Substitutions in a minibinder against an HTH arsR-type domain-containing protein

The target was the HTH arsR-type domain-containing protein from Thermoplasmatales.

Target sequence: MVLKDLSSKVNVLFKEIDESLDTVRRHLSIVQTLLKDQPAGIIKISKLTGLAEHKIRYSLRILEKDGIIIPSKEGAMLSPDFIEDKNGIVEESSKIMQKCIELNDEIRKSFTGKK

Starting minibinder: MNKYGLPPEELEAMKEDLERLKRIVANGDEEAAKRRFDWLMNVLYHDDREALEAFARIVAEYGDERLIRFFLKYFEDNPEERAHYERIIEEARR

Predicted complex (target, then binder):
């Protein structure tokens, strides 16, 4: 009981980012599906990804709001502007990775006894 | 569960879908309204009968008469579907 409580406090520090990474993976899975098989609606995306339909709807709304996908009569499609700027996505991912590296360095200084 | 049988997050998302559609319809831009409704019907709710029926009930409760007429007009070439959603809307308004 007590050991579980201490572990839960450590896990709480990272729970939100862990959940956000799951969300990013879901968005990416949908984008990858569209790269291969667009246009696609919810039923086709669910079959190809194994994702629950309501989670796909959530992601599609965000992806459309951010201009990554556009509607069509036959389903969602990747925006041509998004496809043209594929390197921009890689650069943004690298910036996030750098923030994680810096955070890890701070954690290591705090909890491994380094001065 | 809410009275629509939806997770709370899905209910809020459908209310947001309705509000955006309602504003477009109120602006009188019929092409934009049809494009937005096609997105909802052909992408977000495609082949999900339960989601479509839940959205129709949300339209009945939170929509206005203009949006309800627009919703039913979408099915004008399919009388069976129009009658189905008209019944759902009438029942939800009682």
């Amino acid at each position: 009981m007590v050991l579980k409580d201490l572990s839960s406090k450590v896990n709480v520090l990272f729970k939100e980012i862990d959940e956000s990474l799951d969300t990013v993976r879901r968005h990416l899975s949908i984008v990858q599906t569209l790269l291969k098989d667009q246009p696609a609606g919810i039923i086709k995306i669910s079959k190809l990804t194994g994702l629950a339909e309501h989670k796909i709807r959530y992601s599609l709304r965000i992806l459309e709001k951010d201009g990554i996908i556009i509607p069509s009569k036959e389903g969602a499609m990747l925006s041509p502007d998004f496809i043209e700027d594929k390197n921009g996505i890689v650069e943004e991912s690298s910036k996030i990775m750098q923030k994680c590296i810096e955070l890890n360095d701070e954690i290591r200084k705090s909890f491994t006894g380094k001065k | 569960m809410n009275k629509y049988g939806l997770p709370p997050e899905e209910l809020e998302a459908m209310k947001e879908d309705l509000e955006r559609l309602k504003r477009i319809v109120a602006n009188g831009d019929e092409e934009a309204a049809k494009r937005r409704f096609d997105w909802l019907m052909n992408v977000l709710y495609h082949d999900d009968r339960e989601a479509l029926e839940a959205f129709a009930r949300i339209v009945a409760e939170y929509g206005d008469e203009r949006l309800i007429r627009f919703f039913l007009k979408y099915f004008e070439d399919n009388p069976e579907e129009r009658a189905h959603y008209e019944r759902i809307i009438e029942e939800a308004r009682r």

All structures and effects described here came from computation, not from experiment.

The first mutant carried Arg20→Ala in helix 1 of the binder, where the arginine had formed a salt bridge with target Glu64. The predicted result for binding was a large improvement on the starting design. Ala20 made no lasting contact, but binder Pro7 and Glu9 reached target His54, while binder Ala13 and Val43 eased off target Arg61 and Gly75, respectively. Binder Arg36 also paired with Glu64, so Arg20 may have been redundant, and removing it perhaps let the helix settle differently. Ala20 was carried forward.

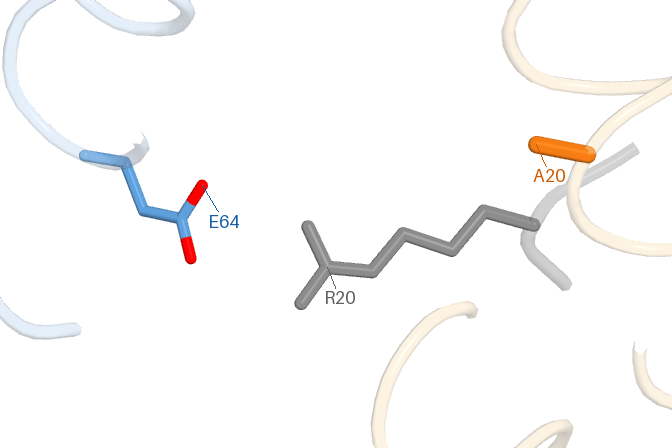
Arg20→Ala near target Glu64, with the old side chain in gray, the new one in orange and target residues in blue. Each close-up shows one of several predicted models, with close polar atoms joined by dashes; the discussion ignores those that don't recur across predictions.

Asp48→Asn changed a binder loop residue that lay against target Ile43 and paired with target Arg57. This mutant was expected to fall short of the best design so far in binding. Asn48 hydrogen-bonded to target Glu53 instead, and the binder lost contacts with target His54 and Gly41 while picking up Ile69. A neutral amide probably could not replace the charge facing Arg57.

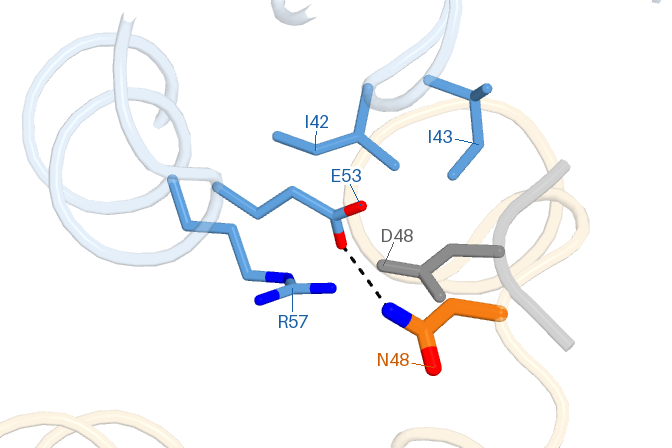
Asp48→Asn with target Ile42, Ile43, Glu53 and Arg57.

His46→Phe and Arg82→Leu came together. The binder's loop histidine had rested on target Glu74, while Arg82 in helix 5 had no consistent target contact. Against the best design so far, the pair won on predicted binding. Phe46 touched target Gly41 and Gly75 as well as Glu74, Leu82 stayed out of the interface, and binder Glu9 left target His54. Glycines expose backbone that a flat ring can cover, which may explain the gain, but neither substitution was tried alone. Both were kept.

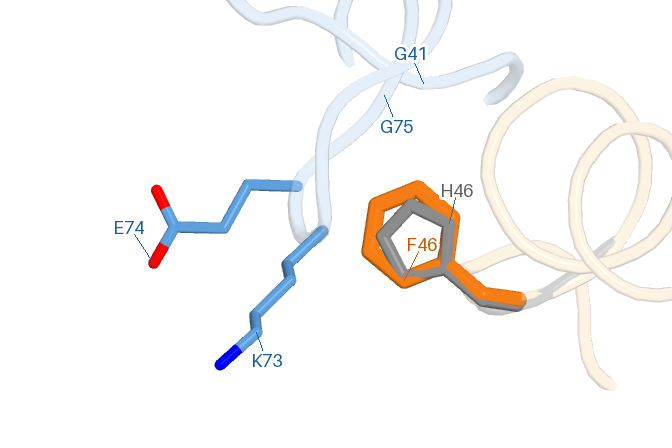
His46→Phe with target Gly41, Lys73, Glu74 and Gly75.

The next mutant combined Glu10→Ile and Val43→Asp. Binder Glu10, in helix 1, had touched target His54 and formed a salt bridge with Arg57, while Val43, in helix 2, had sat against target Leu60, Pro71 and Ala76. The computed outcome was a large regression from the best design so far. No reliable complex emerged. Losing a charge pair and pushing a carboxylate into a nonpolar patch were both plausible causes.

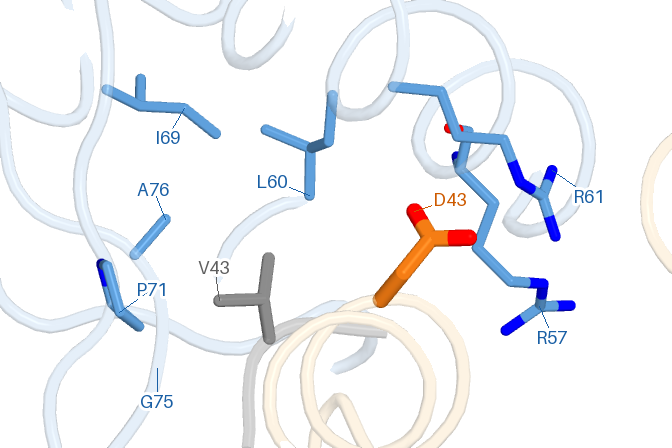
Val43→Asp laid onto the earlier design's pose, with target residues including Leu60, Pro71 and Ala76.

Trp39→Gln replaced a ring in binder helix 2 that had leaned on target Glu64 and Pro71. With this substitution, the mutant was expected to surpass the best design so far in binding. Gln39 retained only Pro71, and binder Val43 lost touch with target Ala76, so the contacts did not explain the gain. A smaller polar side chain may simply have suited the neighborhood of charged Glu64. Gln39 was carried forward.

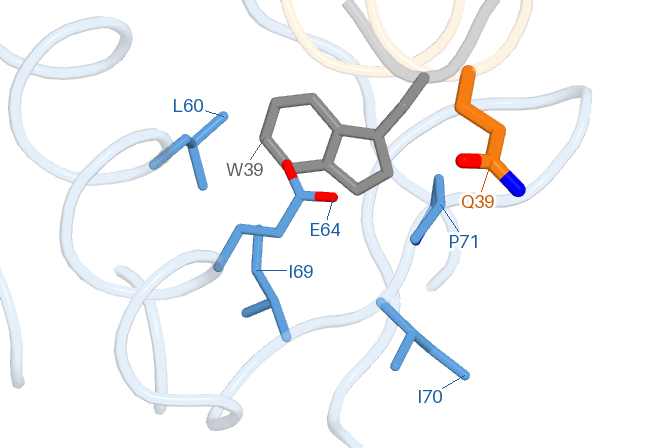
Trp39→Gln with target Leu60, Glu64, Ile69, Ile70 and Pro71.

Arg36→Glu reversed a charge in binder helix 2 that had been paired with target Glu64. Against the best design so far, it lost heavily on predicted binding. Glu36 found no stable partner, although binder Asn42 gained a hydrogen bond to the backbone of target Ser72. With Arg20 already gone, the binder had given up its remaining salt bridge to Glu64 and probably repelled that residue instead.

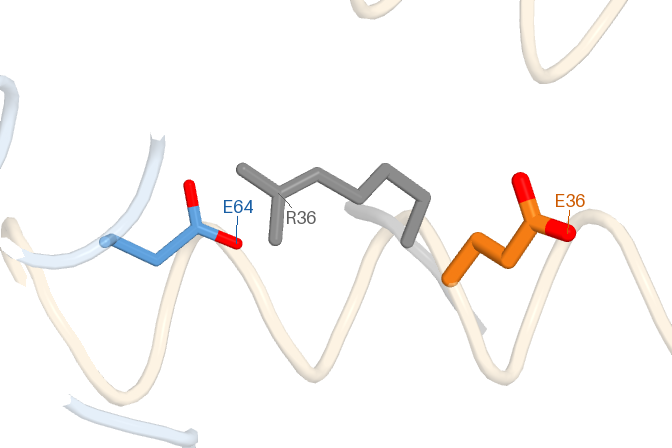
Arg36→Glu with target Glu64.

Glu10→Ala trimmed the helix 1 side chain that lay along target His54 and Arg57 and paired with the latter. Modelled binding showed a steep decline from the best design so far. The binder could not be placed with confidence. Because this substitution came alone, it suggested that the glutamate's charge, reach or both mattered.

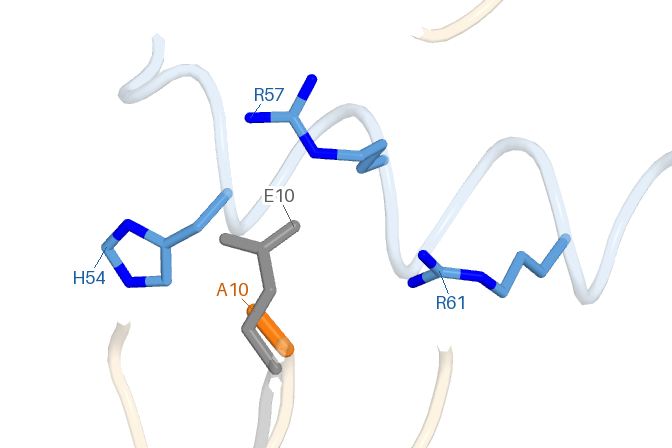
Glu10→Ala laid onto the earlier design's pose, with target His54, Arg57 and Arg61.

Arg36→Trp was tried with Asp47→His. Binder Arg36 had paired with target Glu64, while the loop residue Asp47 had nestled against target Gly41, Ile42 and Ile43 and hydrogen-bonded to the backbone of Ile42, Ile43 and Lys44. Given both substitutions, binding was expected to fall far short of the best design so far. The pose was uncertain, and either ring could have disrupted the polar interactions of the residue it replaced.

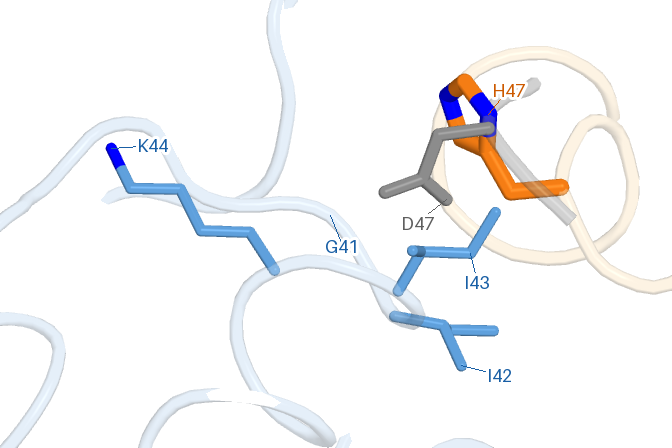
Asp47→His with target Gly41, Ile42, Ile43 and Lys44.

Glu10→Gln and Tyr45→Val altered two binder neighbors of target Arg57. The glutamate had paired with it, and the helix 2 tyrosine had lain against it while hydrogen-bonding to target Arg61. Against the best design so far, this mutant was predicted to lose by a wide margin. There was no dependable structure to inspect. Glutamine lacks the charge and valine lacks the ring and hydroxyl, so both may have contributed.

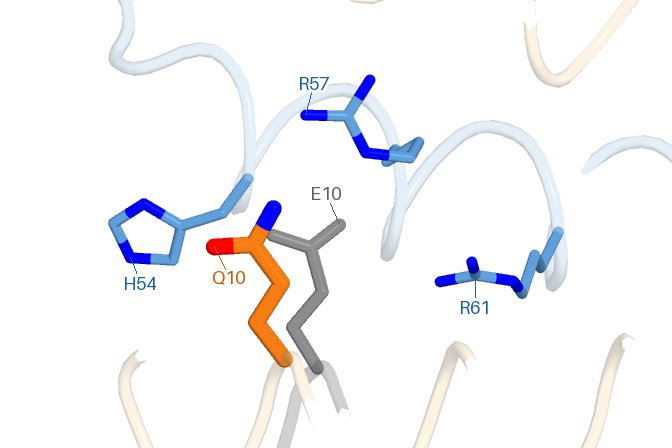
Glu10→Gln laid onto the earlier design's pose, with target His54, Arg57 and Arg61.

Asp47→Tyr changed only the binder loop residue that held the target backbone from Ile42 to Lys44. The prediction was a large step back from the best design so far. No clear binding mode was found. A small carboxylate can accept hydrogen bonds from consecutive backbone NH groups at the start of a helix, an arrangement that a bulky phenol presumably could not reproduce.

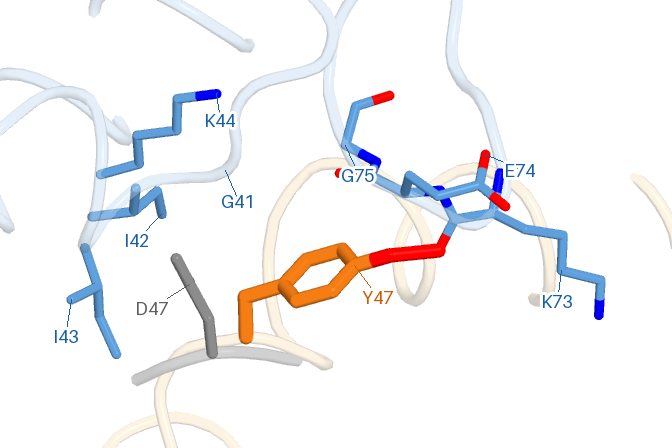
Asp47→Tyr with target Gly41 to Lys44 and Lys73 to Gly75.

Asn42→Leu, in binder helix 2, replaced an amide that touched target Ser72 and Lys73. The mutant was expected to bind less well than the best design so far. Leu42 kept the same neighbors, but binder Leu44 lost its contact with target Leu60. Extra hydrophobicity apparently offered little beside this polar target loop and may have disturbed nearby packing.

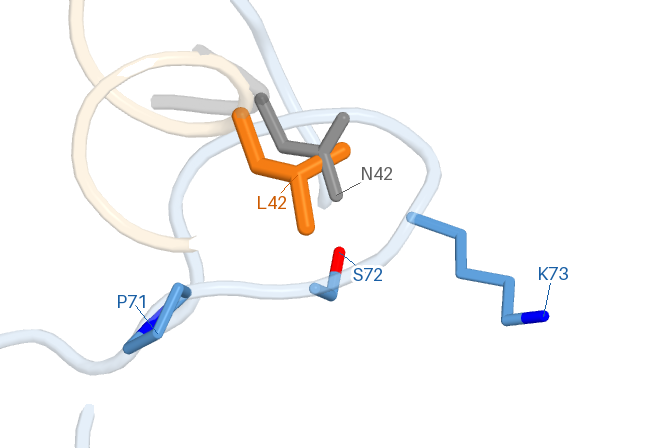
Asn42→Leu with target Pro71, Ser72 and Lys73.

Asp17→Thr was combined with Leu44→Glu. Binder Asp17, in helix 1, had formed a salt bridge with target Arg61. Leu44, in helix 2, had fitted among target Arg57, Leu60 and Arg61, with a backbone hydrogen bond to Arg57. Against the best design so far, the pair lost badly on computed binding. The interface could not be modelled reliably. Threonine removed a charge partner, and glutamate probably suited Leu60 and the arginines' nonpolar stems poorly, but the two effects could not be separated.

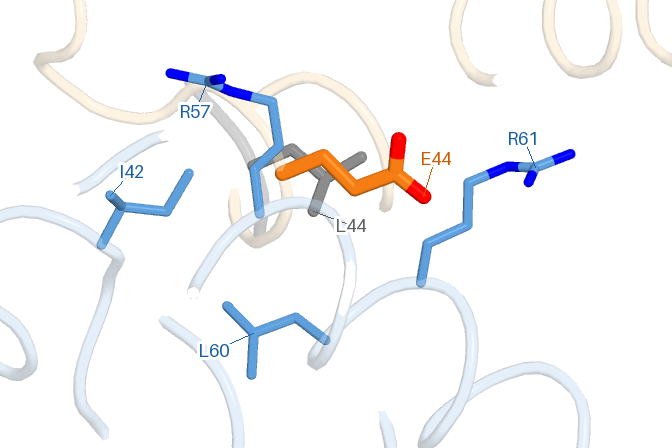
Leu44→Glu with target Ile42, Arg57, Leu60 and Arg61.

Ala51→Gln lengthened a residue in binder helix 3 that only grazed target Arg57. Predicted binding dropped sharply from the best design so far. No trustworthy pose was available to explain it. One possibility was that the longer side chain crowded Arg57 and the binder residues gathered around it.

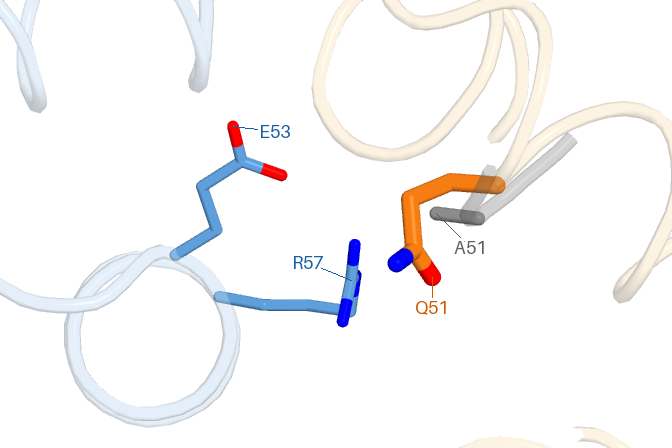
Ala51→Gln with target Glu53 and Arg57.

Asp47→Ser put a hydroxyl where the binder's carboxylate had bonded to the backbone of target Ile42, Ile43 and Lys44. This mutant was expected to trail far behind the best design so far in binding. Its placement on the target was unresolved. Since serine is small, bulk alone seemed unlikely to explain the losses at this position, which pointed to a need for the carboxylate itself.

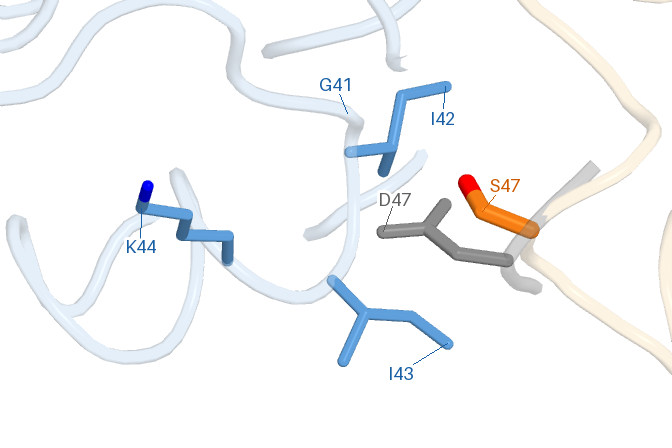
Asp47→Ser with target Gly41, Ile42, Ile43 and Lys44.

Ala13→Ser in helix 1 and Ala51→Val in helix 3 changed binder residues that just brushed target Arg61 and Arg57, respectively. Against the best design so far, they lost heavily on modelled binding. The complex was too uncertain to show new contacts. Limited room at position 51 would fit both valine and the earlier glutamine, though the serine could also have been responsible.

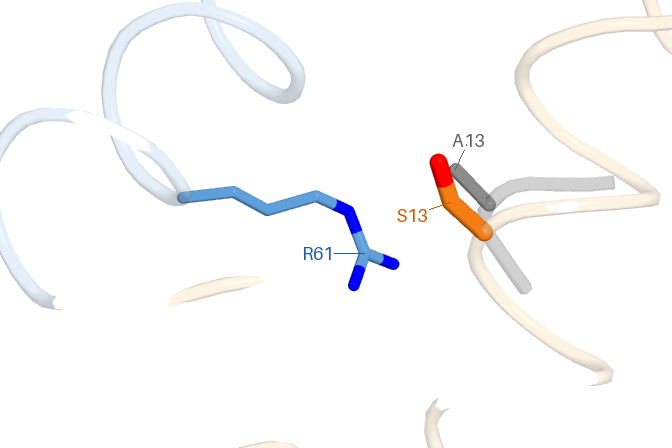
Ala13→Ser with target Arg61.

Arg36→Lys and Asp47→Ile replaced the binder's partner for target Glu64 and its link to the target backbone at Ile42 to Lys44. The computed result was a major regression from the best design so far. No convincing pose came out. Lysine kept the positive charge, whereas an isoleucine side chain cannot hydrogen-bond, so position 47 was the likelier cause. Lys36 was never tested alone, however.

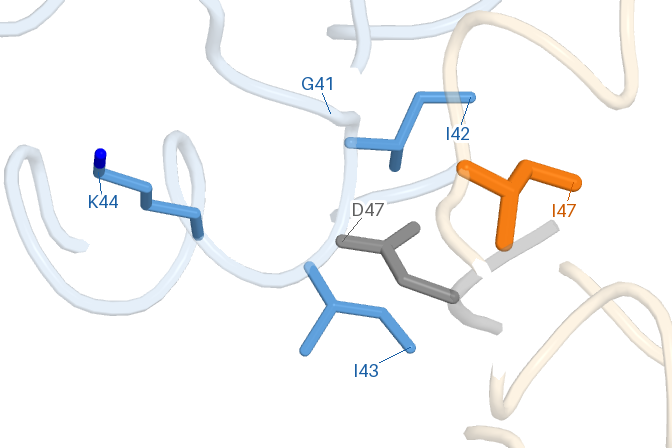
Asp47→Ile with target Gly41, Ile42, Ile43 and Lys44.

Asp17→Asn came with Asn42→Met. Binder Asp17 had paired with target Arg61, and Asn42 had rested against target Ser72 and Lys73. Given these substitutions, binding was expected to be much weaker than for the best design so far. The binder's position was again unclear. Both mutants that removed the charge at position 17 fared poorly, which hinted at a role for that salt bridge, but each carried a second substitution.

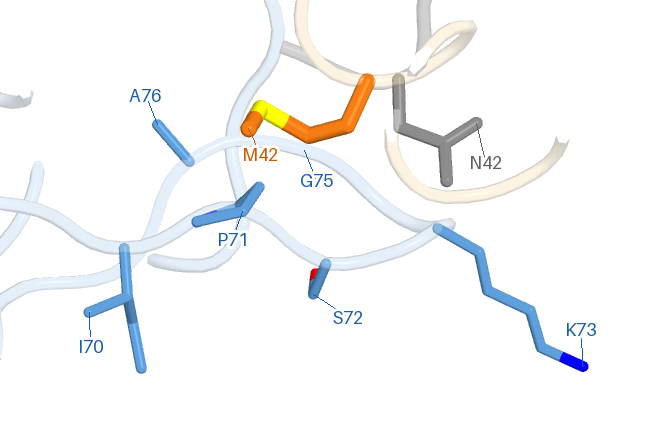
Asn42→Met with target residues including Pro71, Ser72 and Lys73.

Glu10→Asp and Ala13→Phe both lay in binder helix 1, where the glutamate had touched target His54 and Arg57, pairing with the latter, and the alanine had skimmed target Arg61. Against the best design so far, the mutant was predicted to lose by a large margin. Asp10 kept the salt bridge and the His54 contact but no longer packed along Arg57. Phe13 reached target Tyr58 and Arg61, while binder Leu44 came away from target Leu60. Either the shorter acid or the larger ring may have shifted the fit.

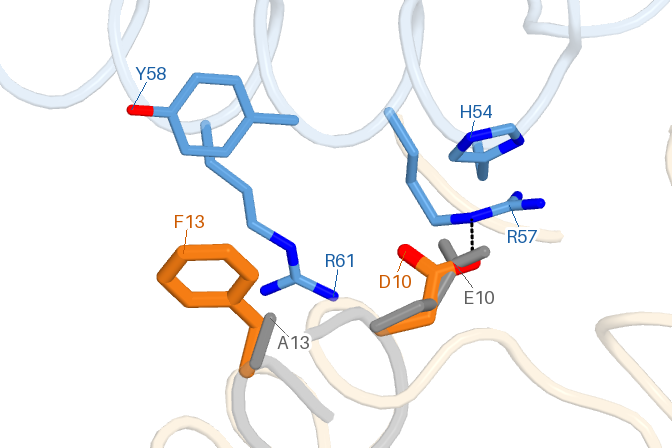
Glu10→Asp and Ala13→Phe with target His54, Arg57, Tyr58 and Arg61.

The best design overall carried Arg20→Ala, Trp39→Gln, His46→Phe and Arg82→Leu. It was predicted to bind far better than the starting design, and its interface was modelled with confidence.

Final sequence: MNKYGLPPEELEAMKEDLEALKRIVANGDEEAAKRRFDQLMNVLYFDDREALEAFARIVAEYGDERLIRFFLKYFEDNPEELAHYERIIEEARR

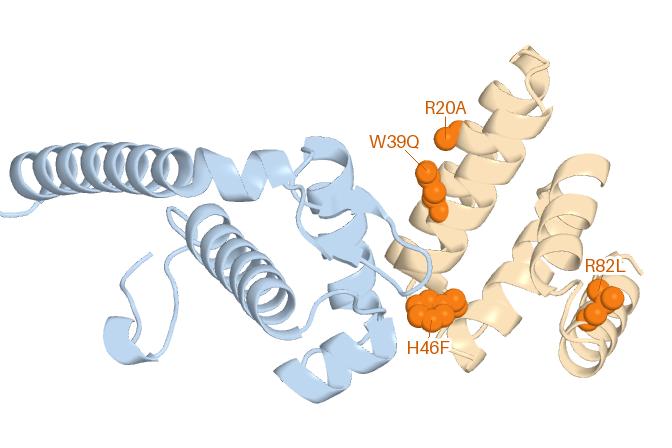
The whole final complex, with the target in pale blue, the binder in pale orange and side chains that differ from the start as orange spheres.

For this target, the predictions favored precisely placed charges on the binder: Asp47 against the target backbone from Ile42 to Lys44, Glu10 and Asp48 around target Arg57, and Arg36 opposite target Glu64. Single substitutions supported each of these. Binder Asp17 opposite target Arg61, nonpolar Val43 and Leu44 over target Leu60, and Tyr45 beside the target's Arg57 and Arg61 also seemed worth keeping, although that evidence came only from double mutants.

Around those positions, the predictions favored alanine at binder position 20, glutamine over tryptophan at 39, asparagine over leucine at 42 and a small residue at 51. Phenylalanine at 46, beside target Gly41 and Glu74, was favored in combination with binder Leu82. The changes to avoid, by the same predictions, were neutralizing or reversing the key charges, putting acids into the nonpolar patch, and enlarging alanines that made only light contact with the target.